# Substitutions in a minibinder against a YceI family protein

The target was a bacterial YceI family protein. Its binding site was a face of β-strands edged by loops, against which a 94-residue minibinder laid two helices.

Target sequence: MLIETGAKVRTAWVIDSAHSVIEFSVRHMVVSTVKGYFRRFEGIIHADEDQPENSQVEAKIEASSIDTGDSKRDEHLRSDDFFNTESFPYISFSSTKIERTSENTADVHGNLTIRDVTLPVVLHTTFEGQLIDAYGKQRAAFSAETEINRKDYGLRWNALLESGQAVVSDKVKITLHIAAVKSE

Starting binder: SEDEEEEREYFESRADIFVRKARIYLEDNGGELTEEDIQFLLFWFQIYLQRFRRKGYFELAEKFFKKSEEFMKDRSKEVLEKIKELYKKEILER

Computed backbone of the complex, before any changes:
Amino acid sequence: MLIETGAKVRTAWVIDSAHSVIEFSVRHMVVSTVKGYFRRFEGIIHADEDQPENSQVEAKIEASSIDTGDSKRDEHLRSDDFFNTESFPYISFSSTKIERTSENTADVHGNLTIRDVTLPVVLHTTFEGQLIDAYGKQRAAFSAETEINRKDYGLRWNALLESGQAVVSDKVKITLHIAAVKSE
Amino acid sequence: SEDEEEEREYFESRADIFVRKARIYLEDNGGELTEEDIQFLLFWFQIYLQRFRRKGYFELAEKFFKKSEEFMKDRSKEVLEKIKELYKKEILER
């Protein structure tokens, strides 16, 4: 998303996971929304400054880093009833096409892999800004949103949460707040 | 989108993200923020305030500021002072 005139070389921007957030949320009729985060992930943005649409994004998320604030729920989400993190330790994304939709927005198409299922998704992405930090490093900020159907990936919500109350929705909203540092 | 309610929900979620990011940094650092953490929090805070200003969402900007202020008042005097300064500059003195 970063544009500079005259440059023809892709520049690498490394995602700073310590200052980024990968959030998901689902609706639950007893509790209006359940939110969770993945605390460990890495990724890289290969930015084409001449033609931003030619940029590429790759990321992988440690599925076991799931954090919903409830340790029993998190252990269940790691089990073979859901992510099965022993067999499928990573959730991954690899972009396939980037389409600019405005001066600071783009649709980032790519393949999202959860467990053994890979499906196309579109990340509705906003370039939020950039700065040079006190140490001289260039940092860029992006936000992105998408929605998936968890059952398309074979993800099942814990039936114990359905003790006569409500069913967790199939739609999972994913929100990203990504800080990336320009690689030297 | 012409759906003002969806835009409102988008911007309200940004206030929640700021507080959650700050909580994560504090948990990771044993209740303290590093200089890098502070710079990054202020960066996101300023970016979102400018977005609220550009959209004319001043009531939402105030909610965003008040939630951030409430979270920070007992956790980081430095961040608290700087977000007050940013809010004044970007929203009140616009």

All structures and binding effects here were computed, and only experiments could confirm them. Each step was made on the running best, initially the starting binder, and compared with it.

## Step 1: E36Q, F40Y, I47V, Y48W

Together, E36Q, F40Y, I47V and Y48W had a neutral predicted effect and were not kept. On helix 2, Q36 and Y40 hydrogen-bonded to target R139 in place of E36's salt bridge. V47 still touched target E128 but not G129, and W48 rested against target H177 without the tyrosine's hydrogen bonds. The binder shifted, and new helix 1 contacts may have offset the losses.

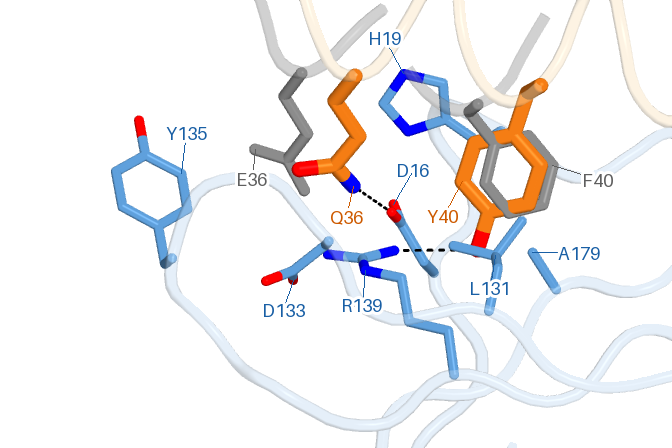
F40Y and E36Q near target H19, D133 and R139, with old side chains gray, new ones orange and target residues blue. Only one of the repeated predictions is pictured each time, with dashes for its possible hydrogen bonds; a bond that most other predictions lack is treated as absent in the text.

## Step 2: D16N, E36K, F43N, Y48F

The predicted effect of D16N, E36K, F43N and Y48F was strongly negative, and the binder could not be placed reliably. Binder D16 had lacked a steady partner, but E36 had paired with target R139, F43 had covered target G129, Q130, L131 and A141, and Y48 had hydrogen-bonded to target S143 and H177. Disrupting any of these could have contributed.

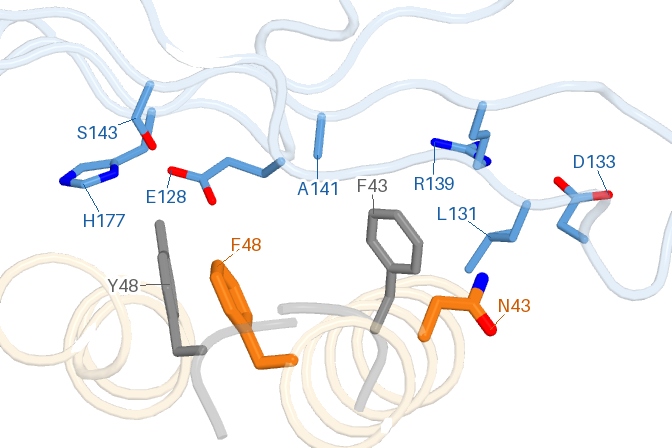
F43N and Y48F with target L131, A141, S143 and H177.

## Step 3: D28P

D28P was neutral in the prediction, so the running best stood. This helix 1 aspartate had formed a salt bridge with target R39, which proline only grazed. The bridge appeared dispensable.

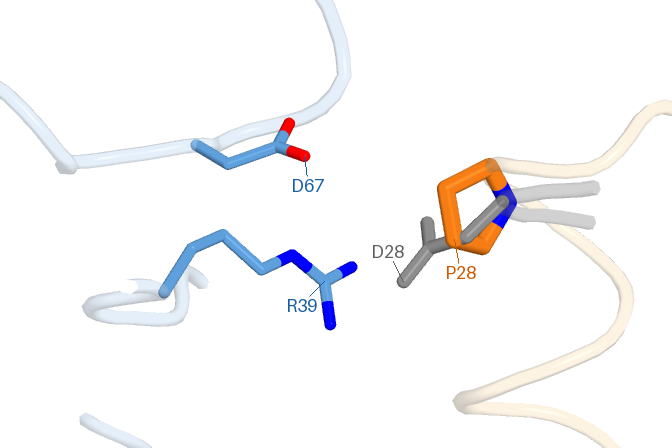
D28P near target R39 and D67, with the old binder laid onto the new pose.

## Step 4: E36N

E36N made no appreciable predicted difference and was set aside. Asparagine lost the salt bridge to target R139 and kept only faint contact with target H19. It also removed a negative charge beside target D16, so loss and relief may have balanced.

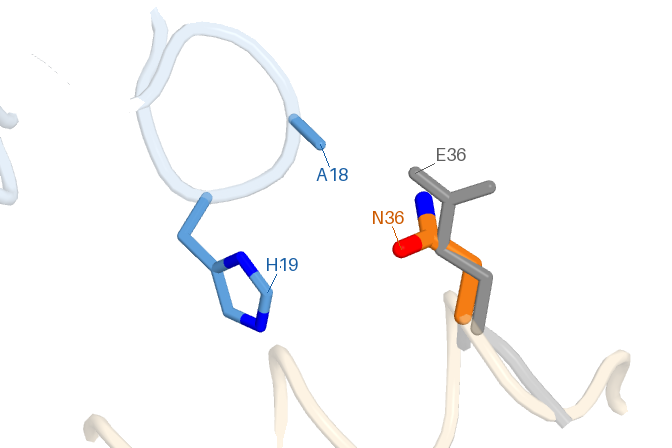
E36N near target A18 and H19, with the old binder laid onto the new pose.

## Step 5: R14L, W44K, Y48M, R51K

Combining R14L, W44K, Y48M and R51K had a large negative predicted effect, leaving no dependable model of the complex. R14 and R51 had paired with target E145 and E128, respectively, while W44 and Y48 both met target H177. Putting a charge where tryptophan had covered target A141 was plausibly costly, but that substitution was not isolated.

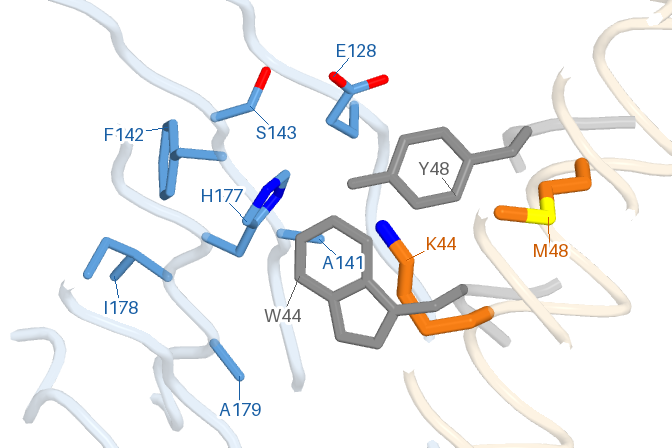
W44K and Y48M with target E128, A141, S143 and H177.

## Step 6: Y10T, R20L, Y25N, F40K

For Y10T, R20L, Y25N and F40K, the predicted effect was neutral, and none was carried forward. The helix 1 positions lost their steady contacts, including hydrogen bonds to target E128, Y37 and the H19 backbone. K40 still lay against target H19 but no longer reached R139 or A179. The contacts did not explain why so much loss was tolerated.

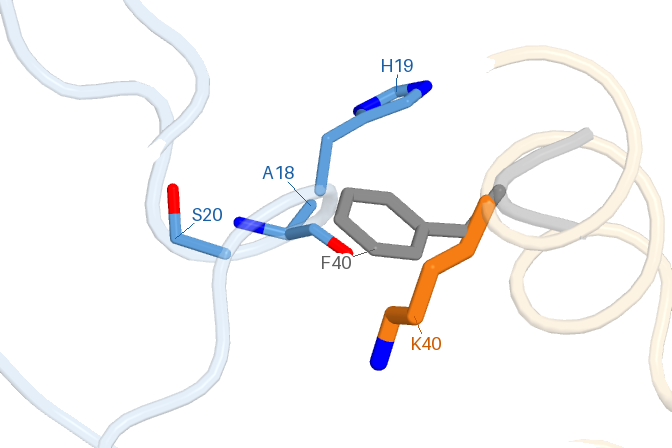
F40K near target A18, H19 and S20, with the old binder laid onto the new pose.

## Step 7: F43S

On its own, F43S had a strongly negative predicted effect, and the binding mode became uncertain. The phenyl ring on helix 2 had lain across target G129, Q130, L131 and A141. Small, polar serine presumably could not cover this largely nonpolar patch.

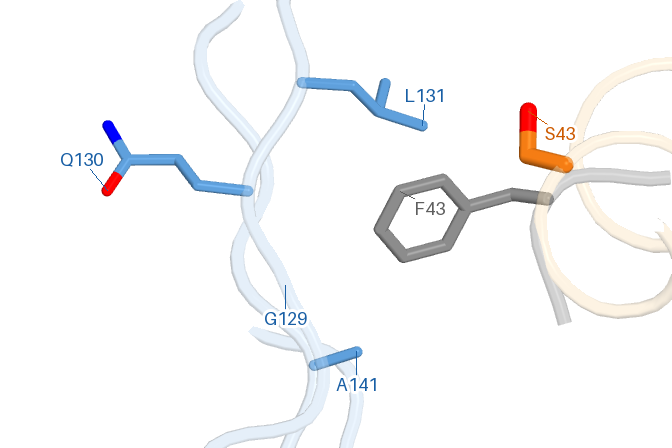
F43S with target G129, Q130, L131 and A141.

## Step 8: Y48S

The prediction for Y48S was negative, with no trustworthy placement of the binder. Serine retained a hydroxyl but was probably too short to span the gap from helix 2 to target S143 and H177. The tryptophan tolerated in step 1 suggested that aromatic reach mattered more than the hydroxyl.

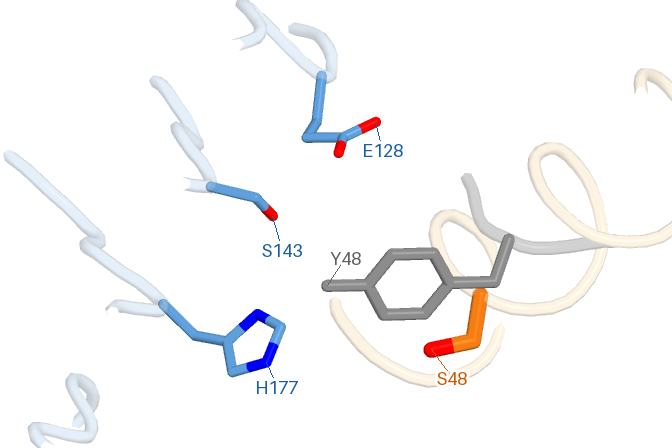
Y48S with target E128, S143 and H177.

## Step 9: R14D

R14D came out neutral in the prediction and was not adopted. Reversing this helix 1 charge broke the salt bridge to target E145. In a shifted pose, aspartate paired with target K35, although it also sat near the like-charged target E23. The mixed charges here apparently offered a partner for either sign.

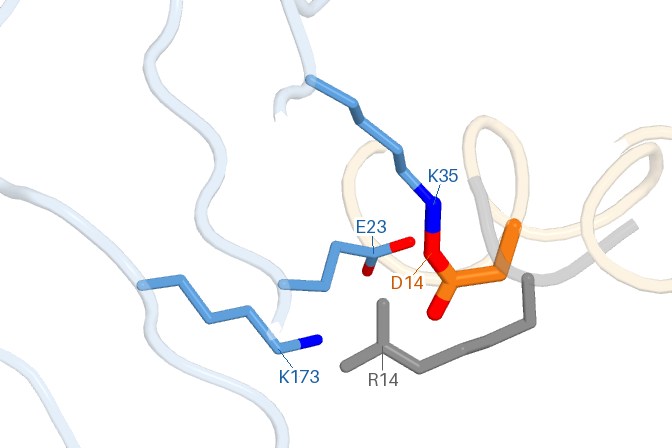
R14D near target E23, K35 and K173, with the old binder laid onto the new pose.

## Step 10: R20H, F40D, F43Y, W44Q

With R20H, F40D, F43Y and W44Q, the predicted effect was strongly negative, and no clear bound arrangement emerged. R20 had paired with target E23, while the helix 2 aromatics had covered target H19, L131, A141 and A179. Making that face more polar probably hurt, though the individual costs could not be separated.

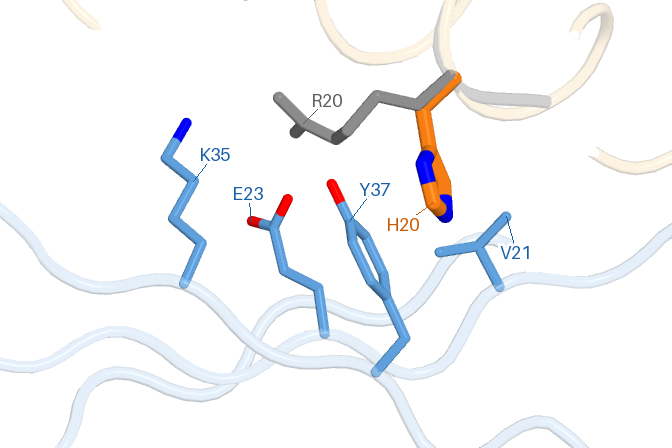
R20H near target E23, K35 and Y37, with the variant laid onto the earlier pose.

## Step 11: F43Y

F43Y alone produced a large negative predicted effect, and the complex could not be modelled with confidence. The only addition was a hydroxyl, so the patch around target G129, L131 and A141 may have lacked room or a hydrogen-bond partner for it. This substitution could have been enough to account for step 10.

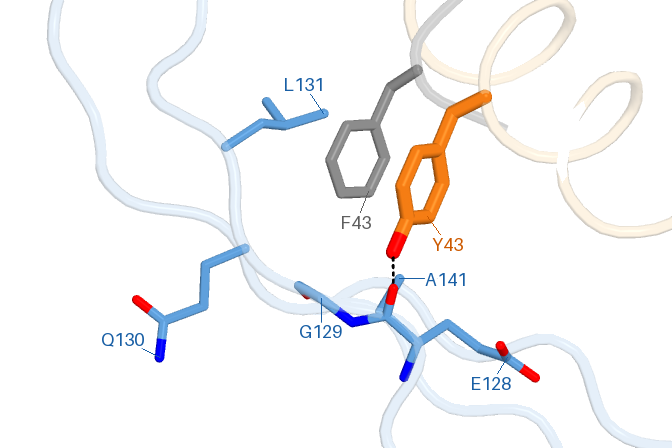
F43Y with target G129, Q130, L131 and A141.

## Step 12: R14Q, I17Y, F40Y, W44V

The set R14Q, I17Y, F40Y and W44V was strongly negative in the prediction and left the binder's position unresolved. R14, I17 and W44 had all touched target H177. Since F40Y had been tolerated in step 1 and position 14 had accepted aspartate, crowding at 17 or lost bulk at 44 seemed likelier causes.

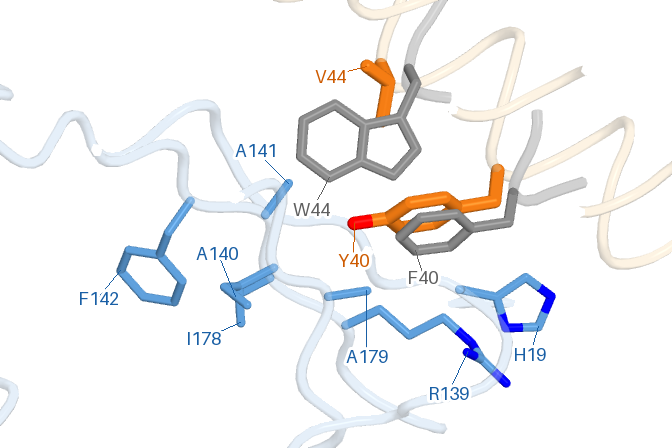
F40Y and W44V with target H19, R139, A141 and A179.

## Step 13: I47A

I47A had a strongly negative predicted effect, with no reliable docked structure. Isoleucine on helix 2 had rested on target E128 and G129. Valine had preserved the former contact in step 1, so alanine probably fell below the bulk needed here.

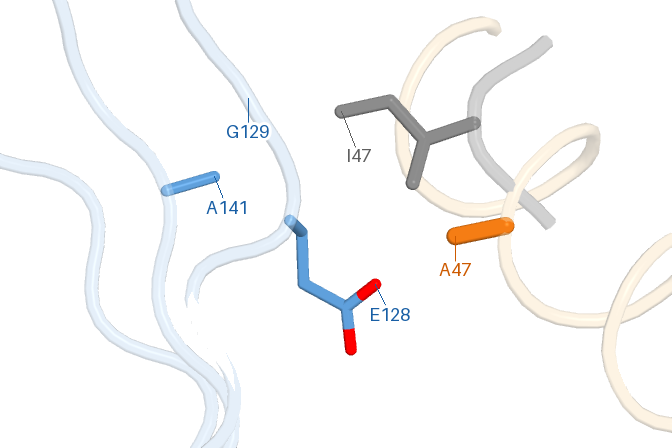
I47A with target E128, G129 and A141.

## Step 14: R20Y

R20Y had a strongly positive predicted effect and gave the new running best. The helix 1 arginine had paired with target E23 and contacted target Y37, but sat close to the positive target K35. Tyrosine simply lay against target Y37.

The binder shifted, forming salt bridges from its E9 to target R27 and from its R14 to target E23, while its D28 parted from target R39. Relief of repulsion, aromatic packing and the new pose may all have helped. Removing the charge was perhaps insufficient, since the set containing R20L had been neutral.

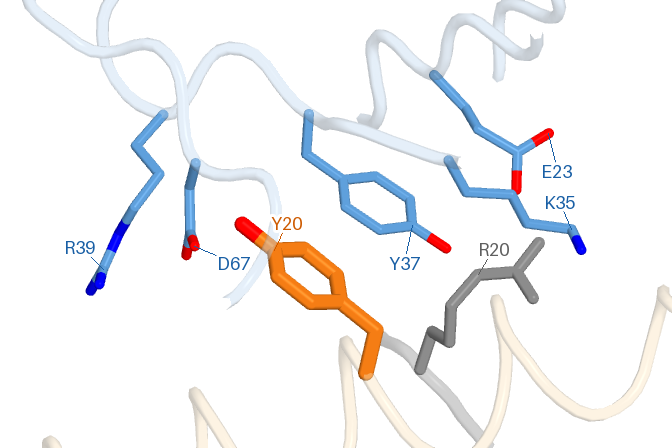
R20Y with target E23, K35 and Y37.

## Step 15: I17V, Y25L, F40M, R51K

Adding I17V, Y25L, F40M and R51K had a positive predicted effect, and all four joined Y20 in the running best. V17 kept contact with target V21 but left E23 and H177. L25 traded a backbone hydrogen bond to target A18 for packing there. M40 retained target H19 and R139 but not L131 or A179, and K51 kept only the salt bridge to target E128.

Meanwhile, binder R14 gained a hydrogen bond to target H177, and binder K21 reached target A18. Smaller side chains may have let their neighbors settle closer, but no single substitution could be credited.

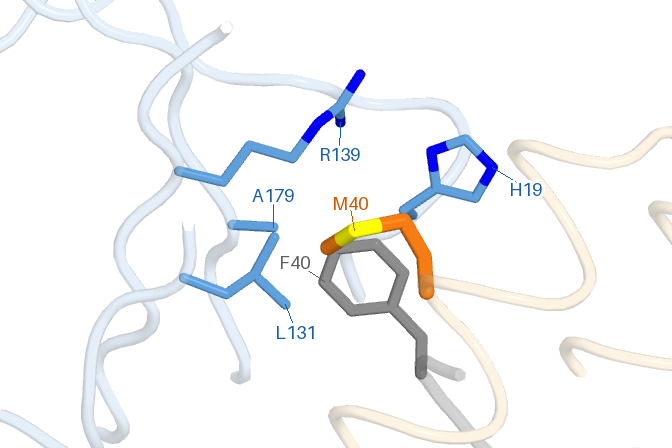
F40M with target H19, L131, R139 and A179.

## Step 16: R14L, F43H, I47V, Y48I

The predicted effect of R14L, F43H, I47V and Y48I was strongly negative, so the running best stood. L14 lost the salt bridge to target E23, and neither L14 nor I48 kept a hydrogen bond to target H177. H43 touched target L131 and A141 but no longer G129 or Q130, while V47 still met target E128. The losses at binder positions 43 and 48 echoed the earlier single substitutions.

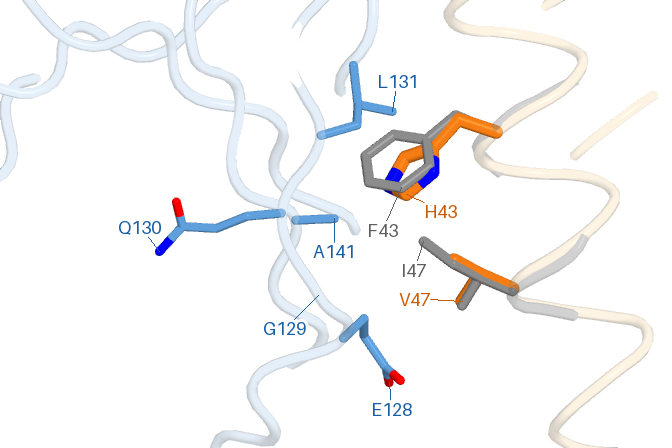
F43H and I47V with target E128, G129, L131 and A141.

## The final design: I17V, R20Y, Y25L, F40M, R51K

The best design overall came from step 15 and ranked far above the start, with a confidently predicted interface.

Final binder: SEDEEEEREYFESRADVFVYKARILLEDNGGELTEEDIQMLLFWFQIYLQKFRRKGYFELAEKFFKKSEEFMKDRSKEVLEKIKELYKKEILER

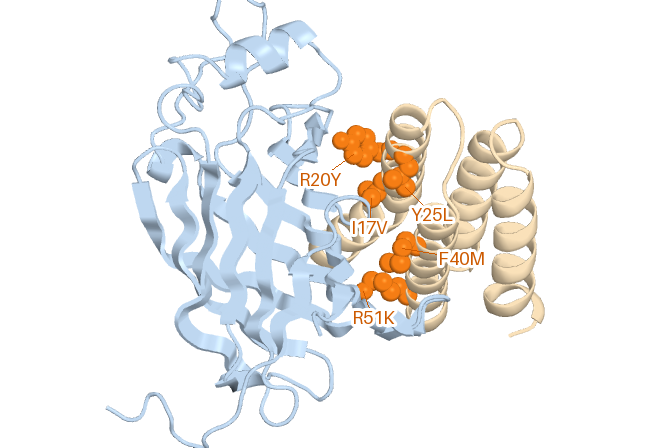
The final complex, with the target pale blue, the binder pale orange and side chains that differ from the start as orange spheres.

The predictions favored a hydrophobic core on binder helix 2: phenylalanine at 43 over target G129 to L131, a branched aliphatic residue at 47 against target E128, and a large aromatic at 48 reaching target H177. Binder W44 covered target A141 and H177 to A179 and probably belonged to this core, although it was only replaced in combinations.

On helix 1, they favored tyrosine at 20 against target Y37. Binder V17, L25, M40 and K51 were favored as a group, while the charges at 14, 28 and 36 were replaceable in the starting design. The changes to avoid were added polarity at 43, even one hydroxyl, small side chains at 47 or 48, and probably a positive charge at 20 beside target K35.